# Nanobody design against a bacterial four-helix bundle protein

Target sequence, possibly one domain of a larger protein: MTENFQHKELAQGRWFSFDLMEQLGNIGSEVNRAINWKNKSDKQRSTNAFHRALELIYLTVEDKKNRKRLHEILLMREALCDFFVGQNQFKSTDQSWQKYFLQFGYAARRNRL

Starting nanobody: QVQLVESGGGSAQPGGSLRLSCAVSGSPFIPHALGWFRQAPGKQRELVARIIAFGGETNYADSVKGRFTISRDNGWNTVYLQSNSLKPEDSAVYYCNVVVYRFDSGEFYNYWGQGTQVTVSS

Here is the predicted structure of the unmutated complex.
Amino acid sequence: MTENFQHKELAQGRWFSFDLMEQLGNIGSEVNRAINWKNKSDKQRSTNAFHRALELIYLTVEDKKNRKRLHEILLMREALCDFFVGQNQFKSTDQSWQKYFLQFGYAARRNRL
Amino acid sequence: QVQLVESGGGSAQPGGSLRLSCAVSGSPFIPHALGWFRQAPGKQRELVARIIAFGGETNYADSVKGRFTISRDNGWNTVYLQSNSLKPEDSAVYYCNVVVYRFDSGEFYNYWGQGTQVTVSS
Repeated sequence: MTENFQHKELAQGRWFSFDLMEQLGNIGSEVNRAINWKNKSDKQRSTNAFHRALELIYLTVEDKKNRKRLHEILLMREALCDFFVGQNQFKSTDQSWQKYFLQFGYAARRNRL
Repeated sequence: QVQLVESGGGSAQPGGSLRLSCAVSGSPFIPHALGWFRQAPGKQRELVARIIAFGGETNYADSVKGRFTISRDNGWNTVYLQSNSLKPEDSAVYYCNVVVYRFDSGEFYNYWGQGTQVTVSS
């Protein structure tokens, strides 16, 4: 019980050691998984990946180093929810979401060398 | 649908300062970058300063480094350019720019303001 709590705290602590580009890259990986399962008609696995992406966004919003970027993070969340569970008012596509997240993967990899 | 309005231009003495502001309004999409460009008569529009939205990286033209500072508010409703130690060669029309990603097209779009004149007397 206590050991599981410690691992959970370490996992949450490790998330906050990532810079924002790394955090957005990991969110993008979950979004890509959600899209892939959606296209395979596996609604449950798609929904699970989408919810993991939202959980990572929540942690990203709670990260104090991101305070000055909350507006754009929350707009992204709004657009994502619109796509997966809303009316798609943004008219997003699978391809436009995949293209969107490419920019963060490149930036994260560039910083790591 | 995204509107940019510059203000704070005008005349300055050499060595003086001006603070340019850009009000961003309308129905903004997720911003990618915001910045300031300038264009002197007979010249091409050139980058002065830029902020990348998520990374926070700033870029400055070599001619303004150490003299100009770009900043913005947390909501991206206003972008500023603090222009210190002004020189006659800084005279130009200054344009605010925002780059947004459009999820319907999958493309980056540039939006521009109408410009504000900065004139540094000799």

Residues are numbered sequentially along each chain, without an antibody scheme. The site combines a largely hydrophobic helical surface (target M21, L24, I73, L75, M76, W97, Y100 and F104) with charged residues such as K68, R69, E72, E78 and K99. All three binder CDRs contact it, as do framework residues R72, N74 and W76.

All structures and effects on binding are computed, and none has been tested experimentally. Each candidate edits the parent sequence, the best binder so far, and is compared with it.

## 1. I30M

If I30M is introduced, binding is predicted to improve. In CDR1, isoleucine packs against target L75 and M76. Methionine keeps both and also reaches target Y100, probably because it is longer and more flexible. M30 joins the parent sequence.

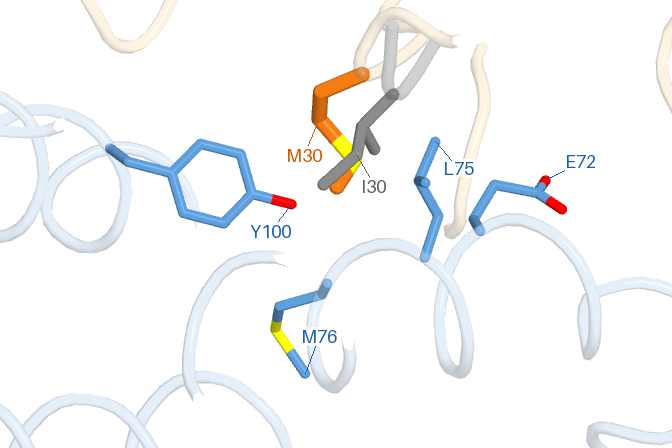
I30M near target L75, M76 and Y100, with the old side chain gray, the new one orange and target residues blue. Here and below, any dashes link polar atoms that lie close in one sampled model; a bond that most other predictions lack is treated as absent in the text.

## 2. F103L and F108R

The F103L/F108R variant is predicted to bind far worse, and no reliable pose emerges. In the parent sequence, CDR3 residue F103 lies against target A79, S92, S96, W97 and Y100, while F108 only grazes target Q103. Losing the well-packed ring is the likelier cause, but the edits are not separated.

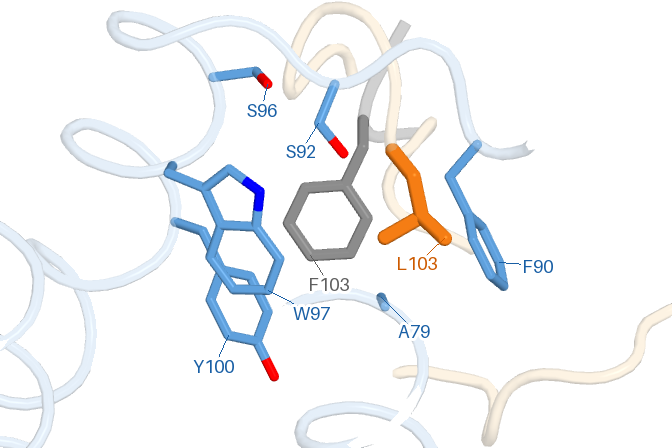
F103L overlaid on the earlier pose, with target S96, W97 and Y100.

## 3. F54D and F108T

F54D with F108T should come out far behind the parent sequence. F54 in CDR2 nestles among target L20, M21, L24, E72, I73 and F104, a mostly nonpolar setting ill suited to a carboxylate. The pose changes, placing D54 against target Q103, F104 and G105, while T108 brushes target K99. Losing F54's packing is a plausible cause.

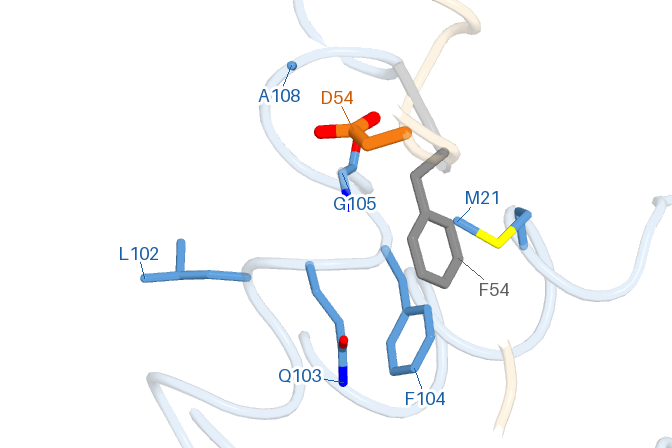
F54D near target Q103, F104 and G105, with the old binder overlaid on the new pose.

## 4. F54S and D104K

With F54S and D104K, predicted affinity falls sharply. The pose again changes, and S54 hydrogen-bonds to the backbone of target Q103 and Y106. In CDR3, D104 rests on target K91, whereas K104 finds no stable partner. Both the missing ring and repulsion between lysines could contribute.

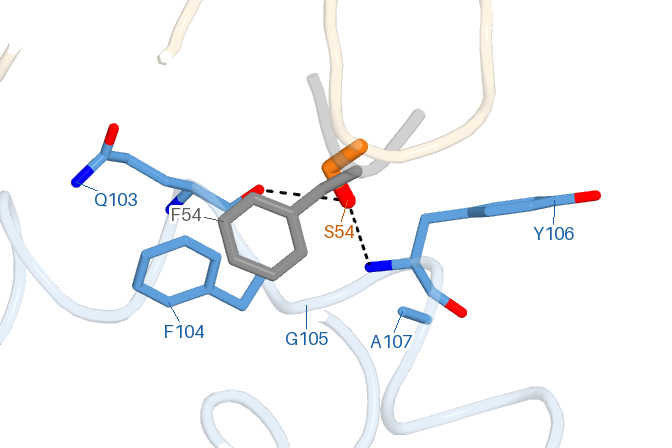
F54S near target Q103 and Y106, with the old binder overlaid on the new pose.

## 5. F103I and D104G

Introducing F103I and D104G is expected to weaken binding greatly. I103 keeps most of the ring's partners, trading target A79 for F90, and G104 only skims target K91 and its neighbors. Binder Y101 gains target K99, but binder M30 loses target L75 and M76. A branched side chain beside a flexible glycine may seat CDR3 differently, disturbing CDR1.

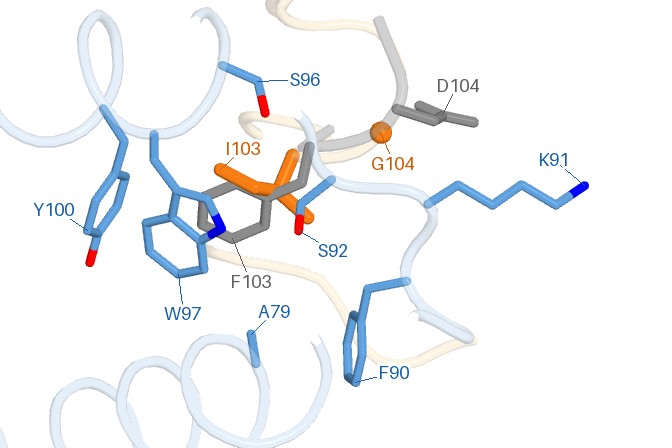
F103I and D104G with target A79, F90, K91, W97 and Y100.

## 6. G106A

The G106A variant is modeled as a far weaker binder. This CDR3 glycine makes a backbone hydrogen bond to target K99; alanine lacks it and packs on target S96. Binder F54 also loses its contacts with target L20 and R69, and binder N74 leaves target K68. A small local change appears to unsettle the wider interface.

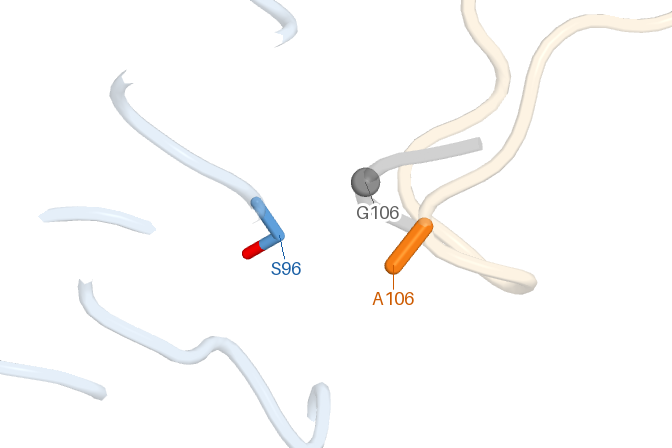
G106A beside target S96, with the old binder overlaid on the new pose.

## 7. P28R and G56D

If P28R and G56D are tested together, they should come out ahead. Both original residues have only glancing contacts. R28 in CDR1 now forms a salt bridge with target E78, and D56 in CDR2 forms one with target R69. Binder F54 gains target Y100, and binder E57 pairs with target R112. Complementary charge plausibly helps, though neither edit is isolated. Both are carried forward.

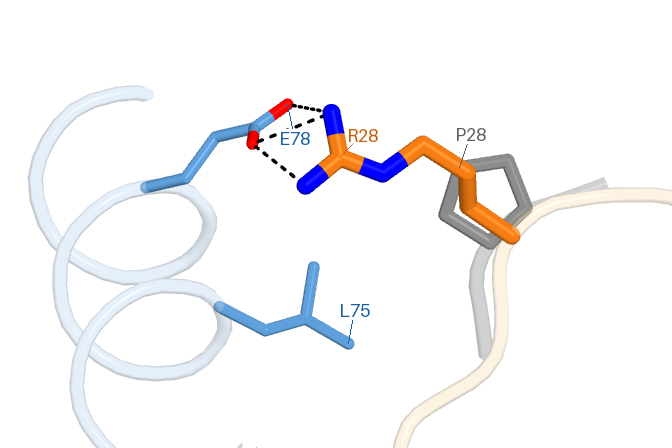
P28R with target L75 and E78.

## 8. H32Q

With H32Q, affinity will probably stay put. Histidine and glutamine at this CDR1 position both hydrogen-bond to target Q103, suggesting that the polar group matters more than the ring. The parent sequence keeps H32.

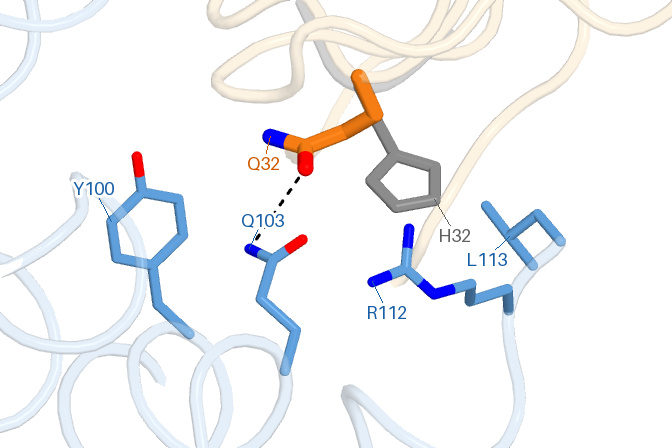
H32Q with target Y100 and Q103.

## 9. Y101W

If Y101W is introduced, predicted binding stays about the same. In CDR3, tyrosine packs on target S96 and Y100 and hydrogen-bonds to the S96 backbone. Tryptophan drops that bond but extends the packing to target K99, which may compensate. Binder E57 loses its salt bridge to target R112. Y101 stays.

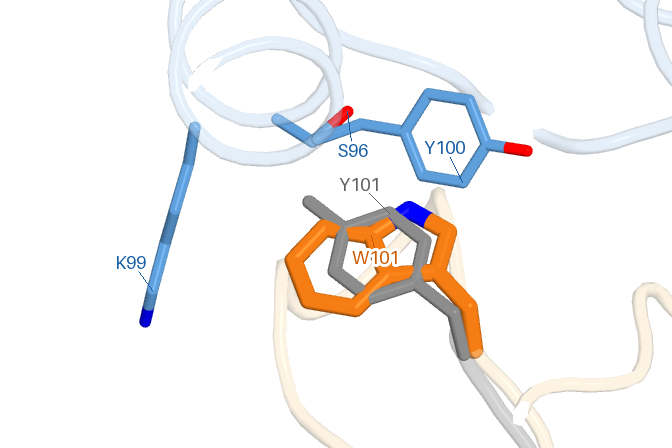
Y101W with target S96, K99 and Y100.

## 10. M30R and Y101T

The M30R/Y101T variant is predicted to bind far worse, with no dependable pose. Arginine brings charge where methionine meets target L75, M76 and Y100, and threonine removes a ring that also leans on target Y100. Either change could be responsible.

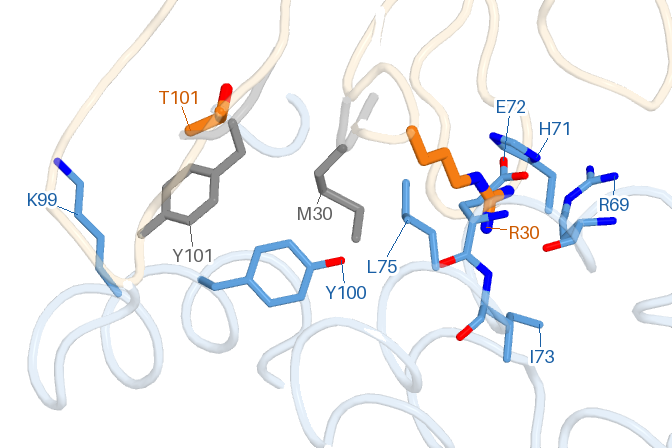
M30R and Y101T overlaid on the earlier pose, with target L75, K99 and Y100.

## 11. I52R

I52R should come out level with the parent sequence. Neither side chain at this CDR2 position makes lasting contact with the target. Binder E57 again loses its salt bridge to target R112, which suggests that pairing contributes little. The edit is not kept.

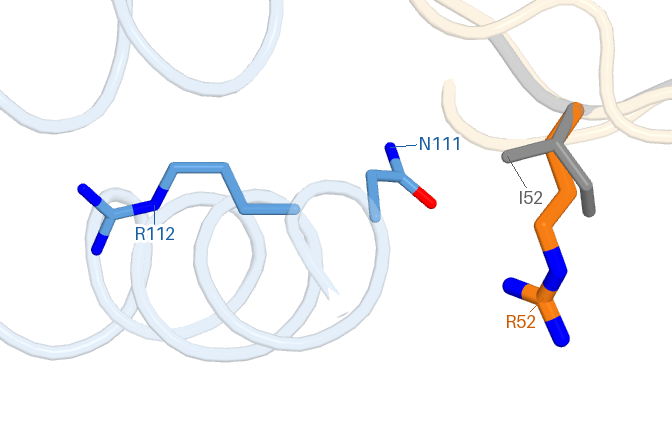
I52R with target N111 and R112.

## 12. G55S and F108Y

With G55S and F108Y, affinity will probably increase. S55 in CDR2 grazes target M21 and R69, as glycine does, and Y108 lightly touches target K99 and Q103, where F108 now has no stable contact. Binder D56 exchanges its salt bridge for packing on target R69 and approaches the like-charged target E72, while binder E57 loses target R112. These contacts do not explain the gain. Both edits enter the parent sequence.

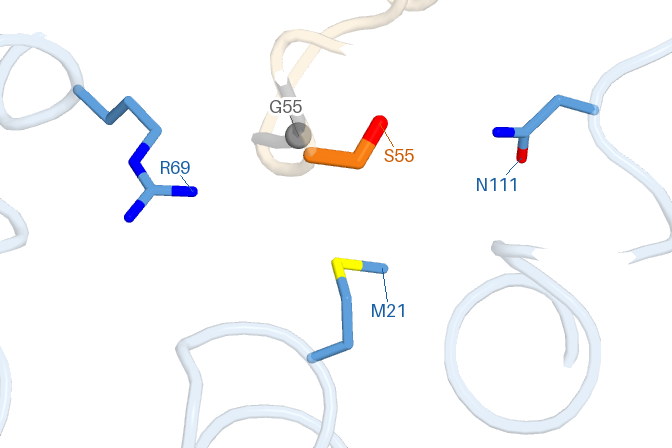
G55S with target M21 and R69.

## 13. S55A and F103Y

Introducing S55A and F103Y is predicted to weaken binding. A55 packs on target M21, and Y103 keeps phenylalanine's contacts with target A79, S92, S96, W97 and Y100. Binder D56 moves away from target E72. Nothing here clearly accounts for the loss; burying the tyrosine hydroxyl or removing the serine one could be costly.

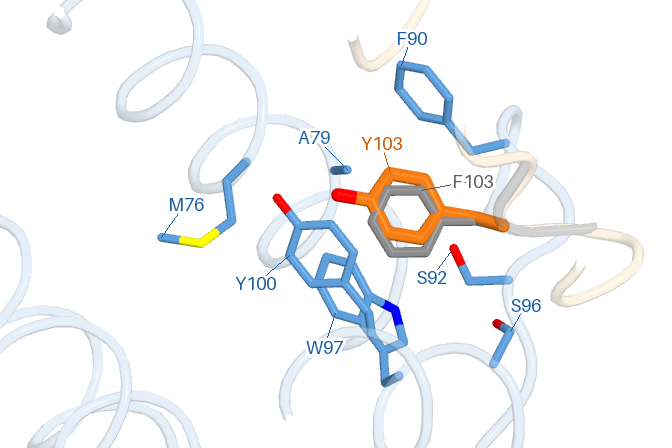
F103Y with target A79, S92, W97 and Y100.

## 14. D104Q and G106S

The D104Q/G106S variant is expected to bind about as well as the parent sequence. Q104 still rests on target K91, so negative charge seems unnecessary there. S106 packs on target S96 and, unlike alanine, preserves the backbone bond to target K99, so glycine is not strictly required in this context. Binder F103 gains target F90, while binder E107 loses its salt bridge to target K99. Neither edit is kept.

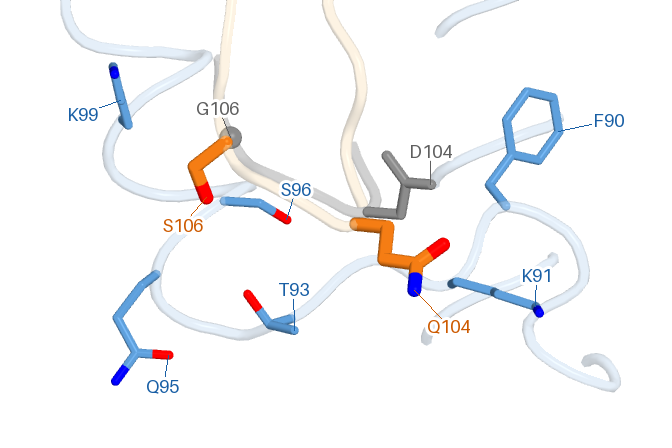
G106S and D104Q with target K91, S96 and K99.

## 15. Y101L

If Y101L is tested, it should fall far behind the parent sequence. Leucine still packs on target Y100 but has no contact with target S96. Since tryptophan manages without the hydrogen bond, the loss of a broad, flat ring is the likelier explanation.

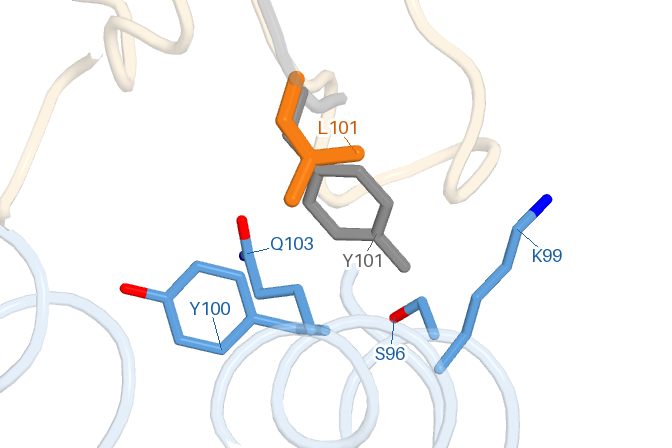
Y101L with target S96, K99 and Y100.

## 16. Y101F

With Y101F, predicted affinity is about unchanged. Phenylalanine cannot hydrogen-bond to target S96 but packs on it and on target K99 and Y100, while binder F103 gains target F90. This supports the inference that the ring matters more than the hydroxyl. Y101 is retained.

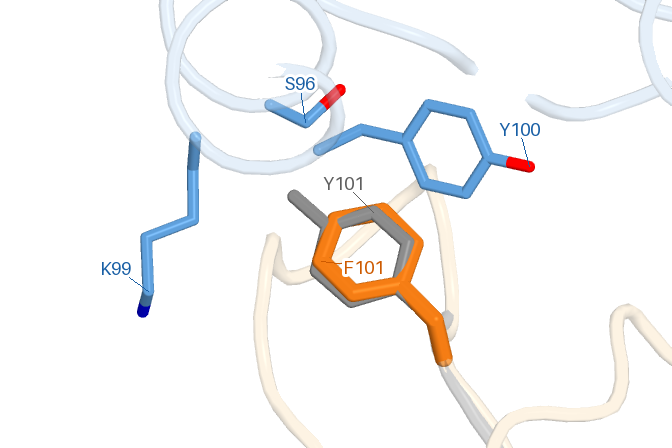
Y101F with target S96, K99 and Y100.

## Final design

The best design carries P28R, I30M, G55S, G56D and F108Y. It has a confidently modeled interface and is predicted to bind far better than the starting nanobody.

Final sequence: QVQLVESGGGSAQPGGSLRLSCAVSGSRFMPHALGWFRQAPGKQRELVARIIAFSDETNYADSVKGRFTISRDNGWNTVYLQSNSLKPEDSAVYYCNVVVYRFDSGEYYNYWGQGTQVTVSS

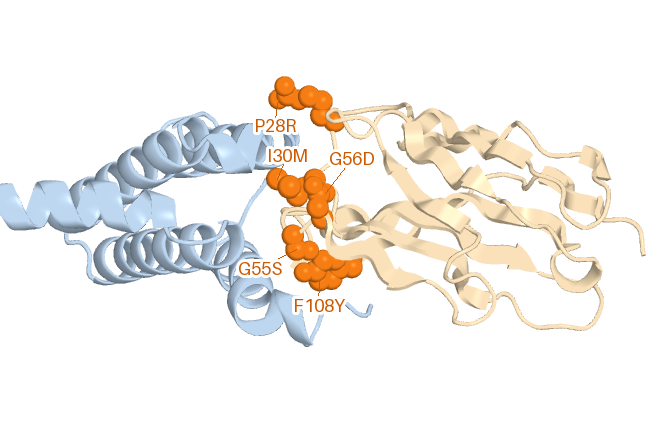
The final complex, with the target pale blue, the binder pale orange and side chains that differ from the start as orange spheres.

## What this target wants

The predictions favor hydrophobic binder side chains gathered around target Y100. Methionine at 30 spans target L75, M76 and Y100. Position 101 needs an aromatic ring, with tyrosine, phenylalanine and tryptophan about equal. F54, against target L24, I73 and F104, and F103, against target W97, are best kept: every replacement fares worse, although always alongside another edit.

Around this core, the models favor the binder pairs R28/D56 and S55/Y108. R28 retains its salt bridge to target E78, while D56 ends up packing on target R69. Binder position 32 accepts histidine or glutamine as a partner for target Q103, and 52 tolerates arginine without gain. Framework R72, N74 and W76 contact target K68, H71 and E72, but their importance is untested.

The predictions argue against small polar residues at binder position 54, aliphatic replacements at 101 or 103, and arginine at 30 combined with threonine at 101. They also disfavor alanine at 106, where both tolerated residues, glycine and serine, preserve the backbone hydrogen bond to target K99.